# Designing a nanobody against PH0763

The target is PH0763, a putative transcriptional regulatory protein from Thermococci. The site of interest combines a helical surface with neighbouring loops.

Target sequence: MKTFLTEQQIKVLVLRAKGLKQSEIAKILKTTRANVSILEKRALEKIEKAKNTLLLWEQINSKVNVNVKAGEDIFSVPEKLFKKADEAGVKVPYSTAEIIAFLVEHAPIENRLAKRDFVIFLDSKNRLRISDCLINLDEIEKK

Starting nanobody: DVQLQASGGGSVQAGGSLRLSCVASQNITDDDLFGWYRQVPGSQRERVALIYQDHTLYAGSVEGRFTISRDNAKNSIYLQMNNLKPEDSAVYYCRAVANGSYWGQGTQVTVSS

Predicted complex (target, then binder):
């Protein structure tokens, strides 16, 4: 199975998951603790990028997504989400209260307003997700 | 600014009941979101219950045992906690999301077995 992780990165992650300290891993791999630290950091960065890639893929394939602009009142978002779902023929499995709860707990907000631009969408398992990547179909198609 | 004053915590044996109260310093309306959160030391605050207009939402671990309610005339939000379990022991915070996001200071609930 191919991944973005190198063999050495996998070994470091496996040993960390077993509870070994970086110094102990360095002894096993016949290297320095500093090199183990670099390997671990780069491995975790690759994992984070992979998670972001999968999130973006879910967002691209989502039938129900809403762009929320900085300064927008997040309490207006559930109505927009329901409207998008109606247009797509998709049933939203959440109440207004559940969507607001998700936004106040996970979205980049200050007070009741969006702190910066973000997207809220339903993924392939009908779970609410938030992404920083704004997809503008009008911009892509307009040429 | 809205200030929130939570009260009603205390010690109770498992199976007992407590009622938490949260009084807002300003008028509250149905367009405001209110909730109760709880925190055990070393953990993040977790949502217990929310109320917005006619909608309520409960954490799965408390559903059927806890009831959130609101009395706009008294500027108060309540959490009725029945059939308490040791796992419910935490500091409970009320929250309001209106023109801003506000938190009460918290009230300790301790449930002994």
């Amino acid at each position: 199975m191919k991944t973005f992780l190198t063999e050495q990165q996998i070994k470091v992650l496996v040993l960390r998951a077993k509870g070994l300290k970086q110094s102990e891993i360095a002894k096993i791999l016949k290297t320095t603790r500093a090199n183990v630290s670099i390997l671990e950091k780069r491995a975790l960065e690759k994992i984070e990028k992979a998670k972001n890639t999968l999130l973006l893929w879910e967002q691209i394939n989502s039938k129900v997504n809403v762009n929320v602009k900085a300064g927008e009142d997040i309490f207006s978002v559930p109505e927009k989400l329901f409207k998008k779902a109606d247009e797509a023929g998709v049933k939203v499995p959440y109440s207004t209260a559940e969507i607001i709860a998700f936004l106040v707990e996970h979205a980049p907000i200050e007070n009741r307003l969006a702190k910066r631009d973000f997207v809220i969408f339903l993924d392939s398992k009908n779970r609410l997700r938030i992404s920083d990547c704004l997809i503008n179909l009008d911009e892509i198609e307009k040429k | 600014d809205v200030q929130l004053q939570a009260s009603g915590g205390g010690s109770v044996q498992a199976g007992g009941s407590l009622r938490l109260s949260c009084v807002a310093s300003q008028n509250i309306t149905d367009d405001d979101l209110f909730g109760w959160y709880r925190q055990v030391p070393g953990s993040q605050r977790e949502r217990v219950a929310l109320i917005y207009q006619d909608h309520t939402l409960y954490a799965g671990s408390v559903e059927g045992r806890f009831t959130i309610s609101r009395d706009n005339a008294k500027n108060s939000i309540y959490l009725q906690m029945n059939n308490l379990k040791p796992e419910d022991s935490a500091v409970y915070y009320c929250r309001a999301v209106a023109n801003g996001s506000y938190w009460g200071q918290g009230t300790q609930v301790t449930v002994s077995s």

On the target, a helical stretch from Thr96 to Glu105 presents nonpolar Ala97, Ile100, Ala101 and Val104, with Phe75 nearby. Loops contribute Ser95, Ile109, Asn111 and Arg112. Numbering runs sequentially along each chain rather than following an antibody scheme.

All structures and binding effects here are predictions from computed interfaces, not measurements. The starting nanobody, our first lead, has no reliable pose on the target.

## Round 1: D31F and H55I

Binder Asp31 in CDR1 and His55 in CDR2, neither with assignable contacts, both become hydrophobic. Predicted binding is reduced. The pose remains uncertain, so contacts cannot explain why.

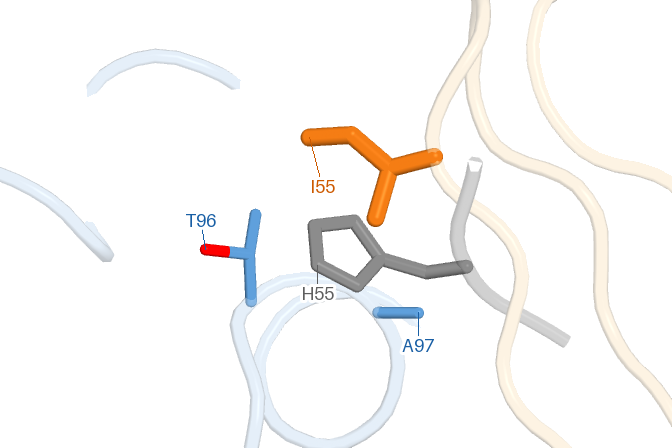
H55I near target Thr96 and Ala97, with the old side chain gray, the new one orange and target residues blue. Throughout, dashed lines are the polar contacts of just the one model drawn; the text goes by what most predictions agree on, which may be fewer bonds.

## Round 2: A98R and S101D

Opposite charges enter the binder's CDR3 at Ala98 and Ser101, which have no defined partners. Predicted binding is essentially unchanged, and the starting design stays. Arg98 grazes target Arg112 and Asp101 grazes target Asn111, probably too lightly to matter.

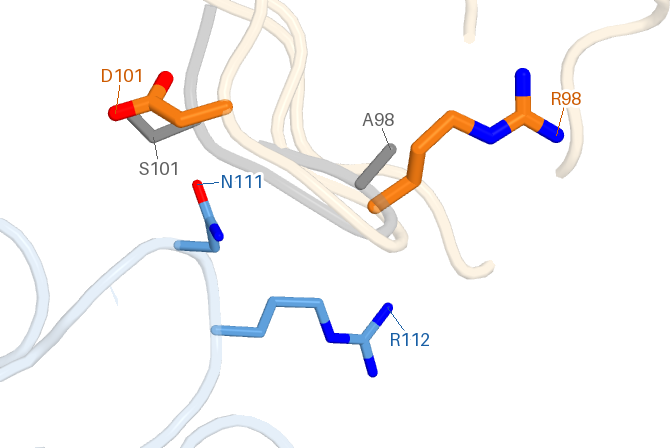
A98R and S101D beside target Asn111 and Arg112.

## Round 3: D31N and H55F

Binder Asp31 loses its charge and His55 becomes phenylalanine, with no established contacts for comparison. The predicted effect is negative. No convincing pose emerges, leaving the cause open.

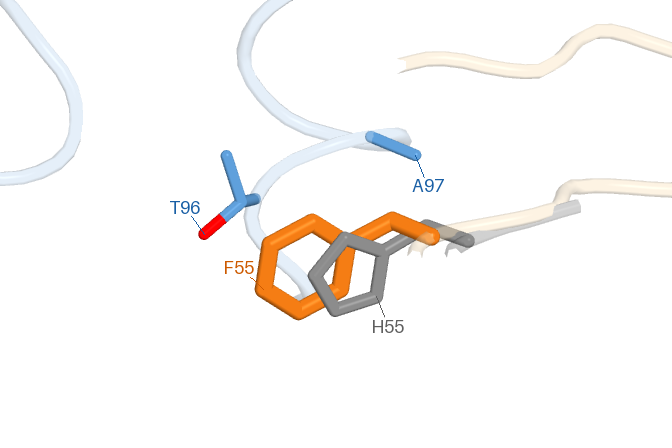
H55F with target Thr96 and Ala97.

## Round 4: L33K and R95K

Lysines replace binder Leu33 in CDR1 and Arg95 in CDR3, whose partners are likewise undefined. The pair is predicted to be damaging. The nanobody still cannot be placed reliably, so there is no structural explanation.

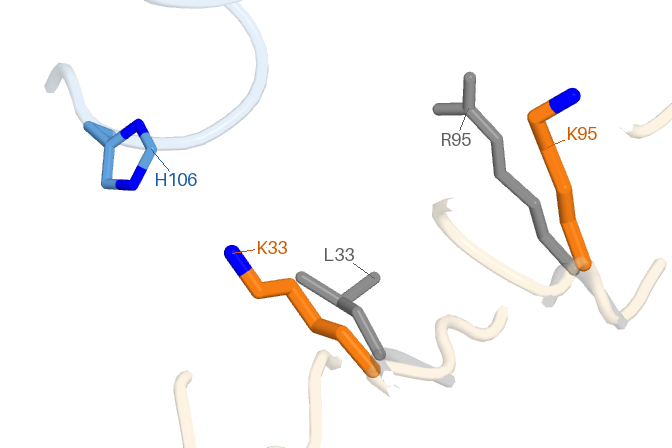
L33K and R95K near target His106, with the old binder laid onto the new pose.

## Round 5: H55E and V97L

In the still unplaced starting nanobody, His55 becomes acidic and CDR3 Val97 grows by one carbon. These edits are predicted to stabilize the complex greatly, and the variant becomes the current lead.

A defined pose appears. Binder Glu55 hydrogen-bonds to target Ser95 and to the backbone of Thr96 and Ala97, packing against the latter two. They begin a helix, where free backbone NH groups typically welcome a carboxylate. Binder Leu97 rests against target Phe75, Asn111 and Arg112, perhaps helped by its longer reach. Both are plausible anchors, but their contributions cannot be separated.

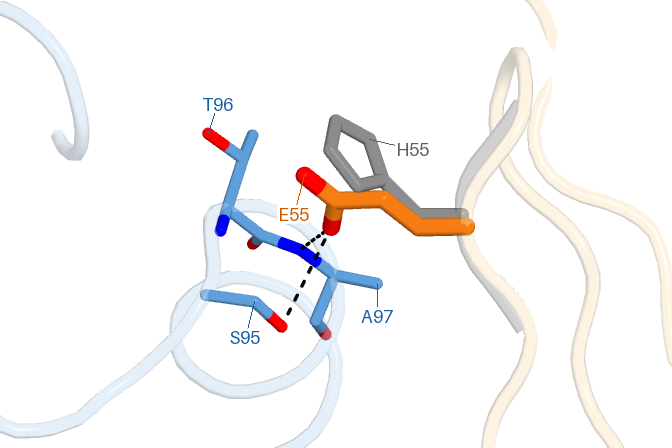
H55E beside target Ser95, Thr96 and Ala97.

## Round 6: Y52V and G100Y

The binder's CDR2 Tyr52 lies against target Phe75, Thr96 and Ile100, while its CDR3 Gly100 skims target Asn111. Shrinking the first and enlarging the second is predicted to be tolerated, without displacing the current lead.

Val52 contacts target Phe75, Ala97 and Ile100, and Tyr100 meets target Asn111, but binder Leu33 loses target Ile100. Gains and losses in packing may cancel.

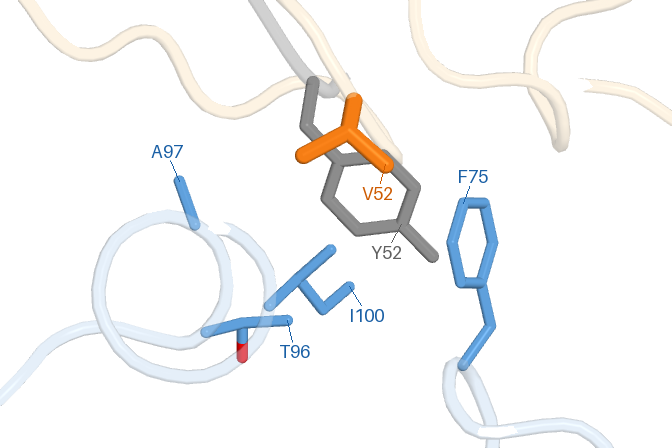
Y52V among target Phe75, Thr96, Ala97 and Ile100.

## Round 7: Y52D and R95V

Aspartate replaces binder Tyr52 over target Phe75, Thr96 and Ile100, and valine replaces binder Arg95, which just reaches target Val104. The predicted effect is strongly negative.

The defined pose is lost. Since valine was accepted at binder position 52, burying a charge in a nonpolar patch seems a likelier problem than losing the ring. Removing Arg95 may also contribute.

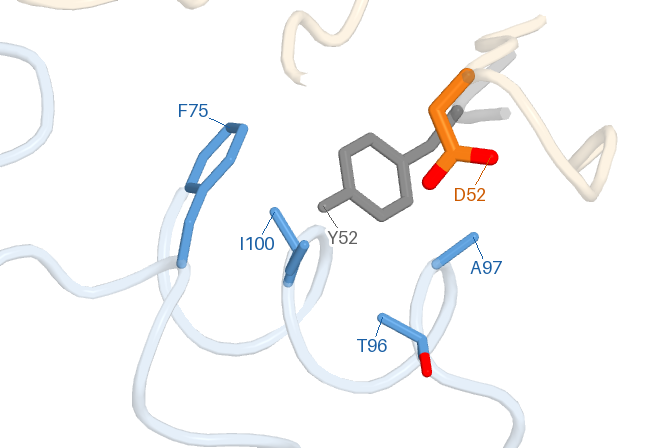
Y52D laid onto the earlier design's pose, with target Phe75, Thr96, Ala97 and Ile100.

## Round 8: E55K and A98Q

This round reverses the charge of binder Glu55, which bonds to target Ser95, Thr96 and Ala97, and lengthens binder Ala98, which brushes target Arg112. Predicted binding is sharply reduced.

No reliable pose survives. Lysine cannot accept the backbone's hydrogen bonds and probably suits the positive end of the helix poorly, although A98Q is not tested separately.

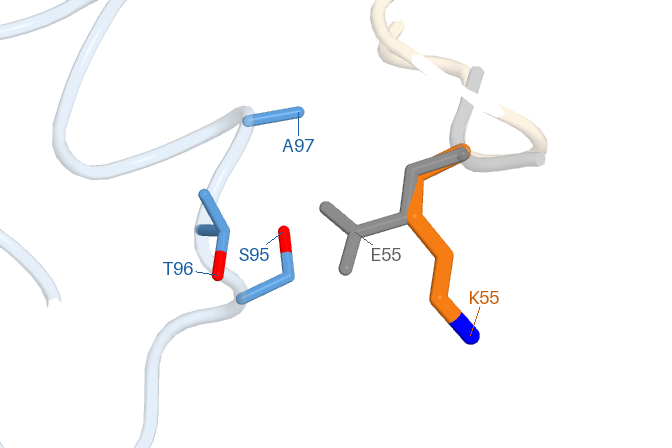
E55K near target Ser95, Thr96 and Ala97.

## Round 9: D31T and S101D

Binder Asp31 only grazes target Phe75 and Arg112, whereas binder Ser101 sits against target Asn111 and bonds to it through the backbone. Replacing both is predicted to be advantageous, and the edits join the current lead.

Thr31 makes a backbone hydrogen bond to target Arg112, while Asp101 keeps the serine's contacts. CDR1 may settle more favorably, or the relocated negative charge may help; neither edit can claim the gain alone.

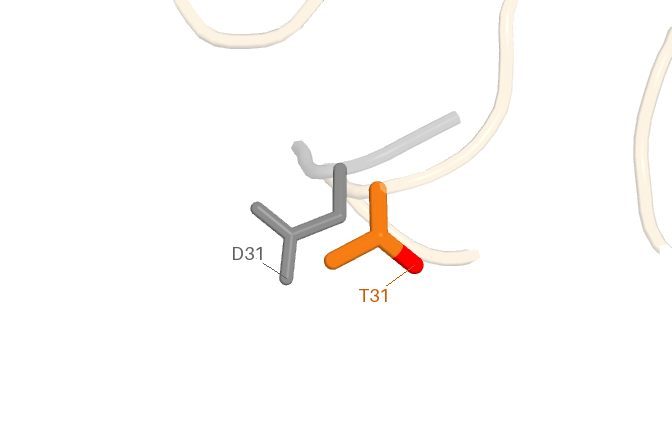
D31T, with no target residue close enough to be drawn.

## Round 10: L97R and D101S

Binder Leu97, nestled against target Phe75, Asn111 and Arg112, becomes arginine, and binder Asp101, bonded to Asn111, reverts to serine. The combination is predicted to destabilize the complex severely.

The pose becomes uncertain. Ser101 was compatible with a defined pose earlier, so suspicion falls on Arg97, which would bring positive charge close to target Arg112.

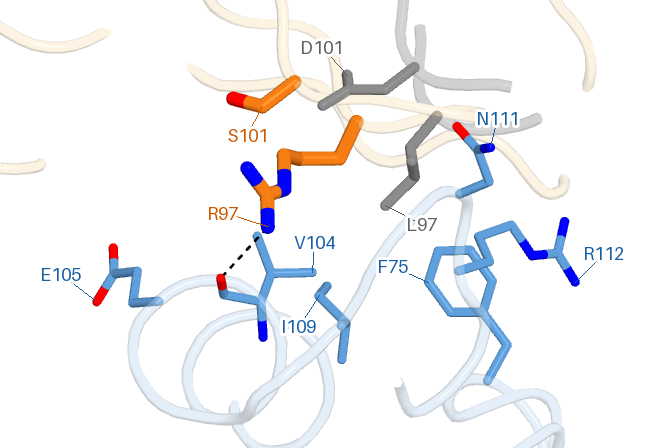
L97R and D101S with target Phe75, Val104, Glu105, Ile109, Asn111 and Arg112.

## Round 11: Y52F and A98S

Binder Tyr52, on target Phe75, Thr96 and Ile100, loses its hydroxyl, and binder Ala98, at the edge of target Arg112, gains one. The predicted effect is about neutral, so the current lead stands.

Both new residues keep the same partners, suggesting that the tyrosine hydroxyl is dispensable. Elsewhere, binder Asp32 gains contact with target Phe75, while binder Thr31 loses its bond to target Arg112.

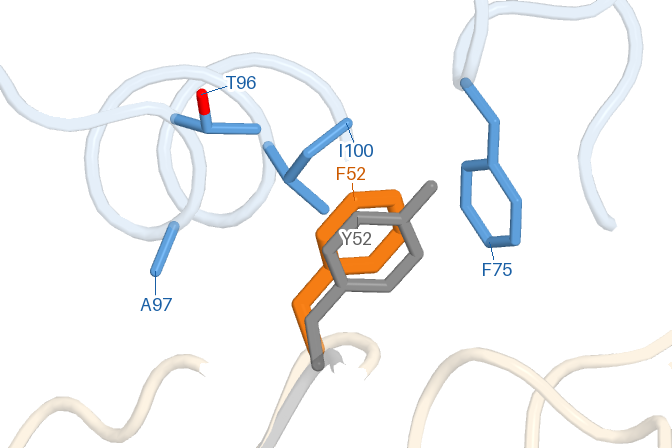
Y52F against target Phe75, Thr96, Ala97 and Ile100.

## Round 12: R95S and G100E

Two light contacts are edited: binder Arg95 at target Val104, and binder Gly100 at target Asn111. The result is predicted to be highly damaging.

Binder Ser95 has no persistent partner, although Glu100 lies against target Asn111. Binder Leu33 loses target Ile100, and binder Glu55 trades its bond to the target's Thr96 backbone for one to target Ser95. The arginine may support the loop or the charge balance more than its slight contact suggests, but the added acid could also be responsible.

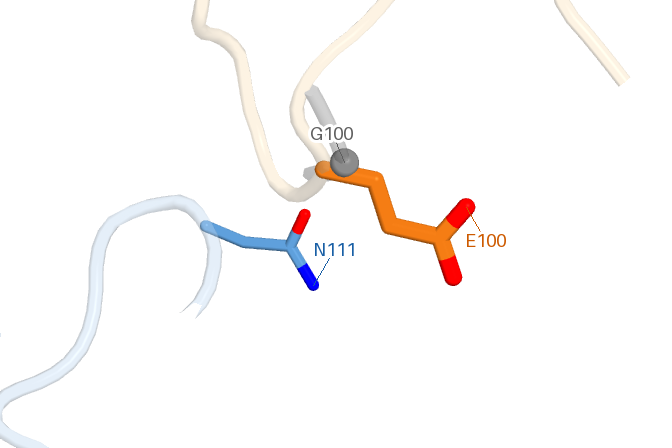
G100E beside target Asn111.

## Round 13: L33R and E55G

Arginine replaces binder Leu33, which touches target Phe75 and Ile100, and glycine replaces binder Glu55, which holds the backbone of target Thr96 and Ala97. Predicted binding is greatly reduced.

The nanobody no longer has a dependable placement. Either edit could explain this, since one puts charge on a nonpolar surface and the other removes the carboxylate from the start of the helix.

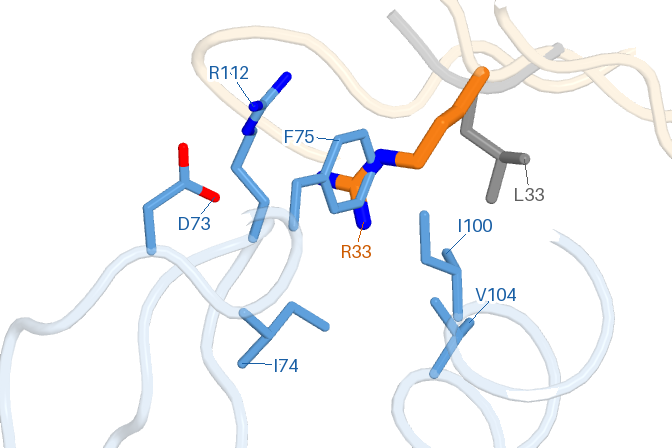
L33R laid onto the earlier design's pose, with target residues including Phe75, Ile100, Val104 and Arg112.

## Round 14: T31S and L97W

Binder Thr31, whose backbone bonds to target Arg112, loses a methyl group, while binder Leu97, against target Phe75, Asn111 and Arg112, becomes tryptophan. The predicted effect is large and negative.

Ser31 preserves the bond. Trp97 contacts target Val104 and Arg112 but gives up Phe75 and Asn111. Binder Leu33 also loses target Ile100, though binder Glu55 gains a bond to target Ser95. The indole is probably too bulky to sit where leucine does.

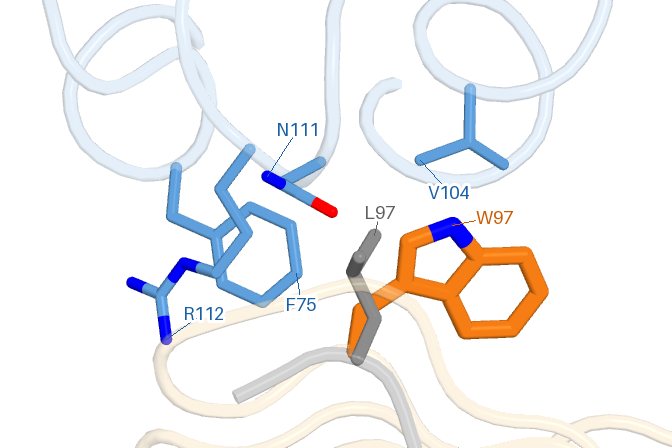
L97W among target Phe75, Val104, Asn111 and Arg112.

## Round 15: A98G and G100L

Binder Ala98 and Gly100 make only glancing contact with target Arg112 and Asn111, respectively. With glycine and leucine in their places, predicted binding is improved, and this becomes the current lead.

Leu100 packs against target Asn111, while Gly98 remains peripheral. Binder Asp32 now meets target Phe75, and binder framework Tyr37 hydrogen-bonds to target Glu105. Binder Leu33 moves from target Phe75 and Ile100 to Val104, and binder Thr31 loses its bond to target Arg112. Leucine may supply useful surface while glycine lets the loop adjust, but the gain belongs to the pair.

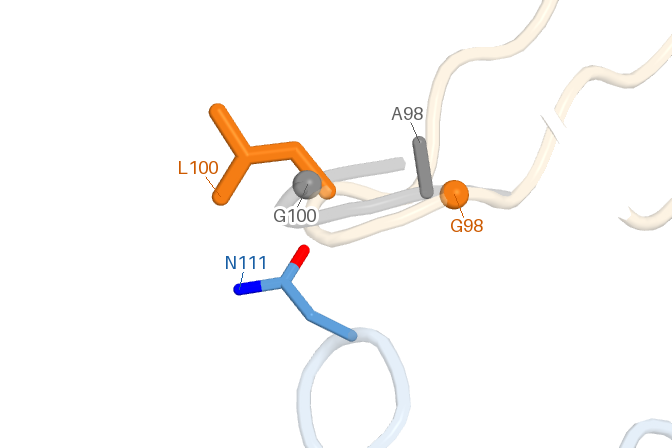
G100L and A98G with target Asn111.

## Round 16: R95K and L100A

In the current lead, Arg95 lies against target Val104 and hydrogen-bonds to its backbone, while Leu100 covers target Asn111. Shortening both is predicted to destabilize the complex substantially.

Lys95 holds no lasting contact, and Ala100 scarcely reaches target Asn111. Binder Asp32 loses target Phe75 and a salt bridge to Arg112, binder Leu33 slips back from target Val104 to Phe75 and Ile100, and binder Leu97 picks up target Ala101. Charge alone may not substitute for arginine's reach and hydrogen bonding, though the lost leucine packing could matter as much.

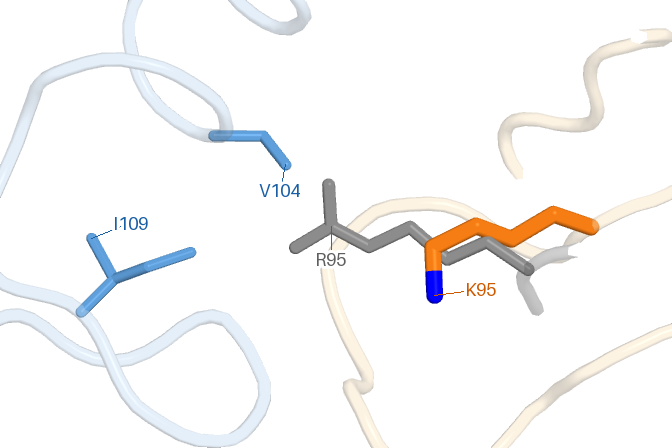
R95K near target Val104 and Ile109.

## Round 17: L57Y and D101G

Tyrosine replaces the binder's CDR2 Leu57, which rests on target Ala97 and Glu98, and glycine replaces its Asp101, which packs against and bonds to target Asn111. Predicted binding is much reduced.

The pose shifts. Tyr57 retains only target Glu98, and Gly101 has no consistent partner. Binder Asp32 again loses target Phe75 and Arg112, while binder Leu33 leaves target Val104 for Phe75, Ala97 and Ile100. A bulky ring, a more flexible CDR3, or both may unseat the nanobody.

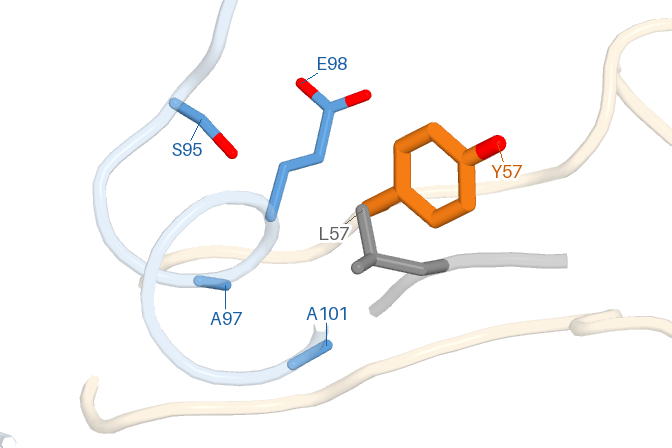
L57Y with target Ser95, Ala97, Glu98 and Ala101.

## Round 18: Y52F and L97R

Binder Tyr52 covers target Phe75, Thr96, Ala97 and Ile100, and binder Leu97 touches target Phe75, Val104, Asn111 and Arg112. Changing them to phenylalanine and arginine is predicted to be severely damaging.

No trustworthy pose remains. Y52F was tolerated in round 11, whereas both variants carrying L97R lose their pose, which points to the arginine.

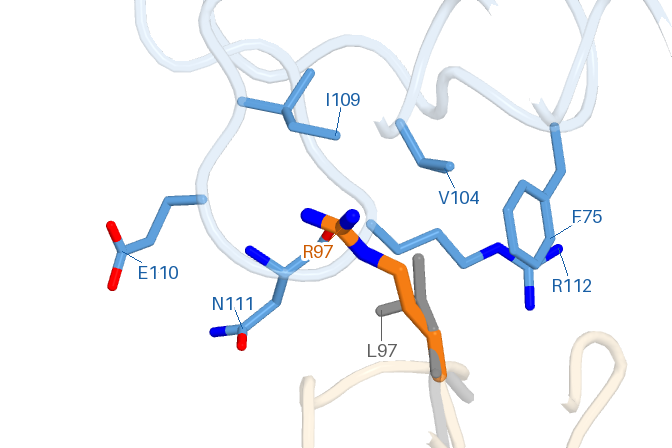
L97R with target Phe75, Val104, Ile109, Glu110, Asn111 and Arg112.

## The final design and what the target favors

The best design is the lead from round 15, carrying D31T, H55E, V97L, A98G, G100L and S101D. Its predicted binding is greatly improved over the start, although the modelled interface is only moderately confident.

Final sequence: DVQLQASGGGSVQAGGSLRLSCVASQNITDTDLFGWYRQVPGSQRERVALIYQDETLYAGSVEGRFTISRDNAKNSIYLQMNNLKPEDSAVYYCRALGNLDYWGQGTQVTVSS

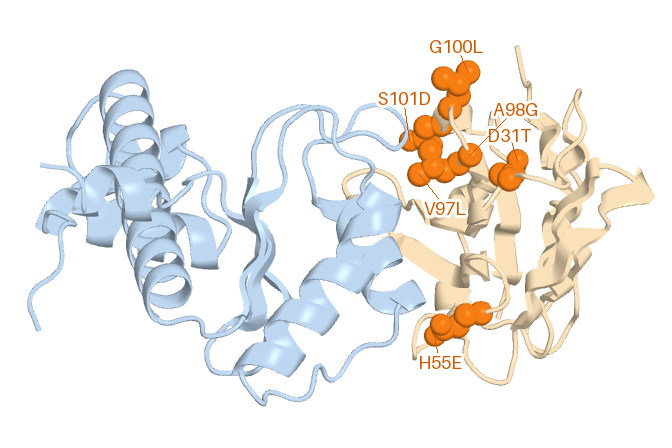
The final complex, with the target pale blue, the binder pale orange and side chains that differ from the start as orange spheres.

The predictions chiefly favor two binder residues that arrived together: glutamate at 55, accepting hydrogen bonds around target Ser95 at the start of the helix, and leucine at 97, fitting between target Phe75, Val104, Asn111 and Arg112. Binder position 52 appears to need nonpolar surface for target Phe75 and Ile100, with tyrosine, phenylalanine and valine all accommodated.

Around these, the favored binder keeps Arg95 at the backbone of target Val104, Leu100 and Asp101 against target Asn111, and leucines at 33, 50 and 57 along the target helix. Binder Asp32 forms a salt bridge with target Arg112, and binder Tyr37 and Arg47 engage target Glu105, though these three and Leu50 were never edited.

The predictions disfavor variants with charge at binder positions 33, 52 or 97, large rings at 57 or 97, glycine at 101, or replacements for Glu55 or Arg95. Because the edits always came in pairs, these preferences are inferences, best supported at positions 55, 95 and 97, where several rounds agree.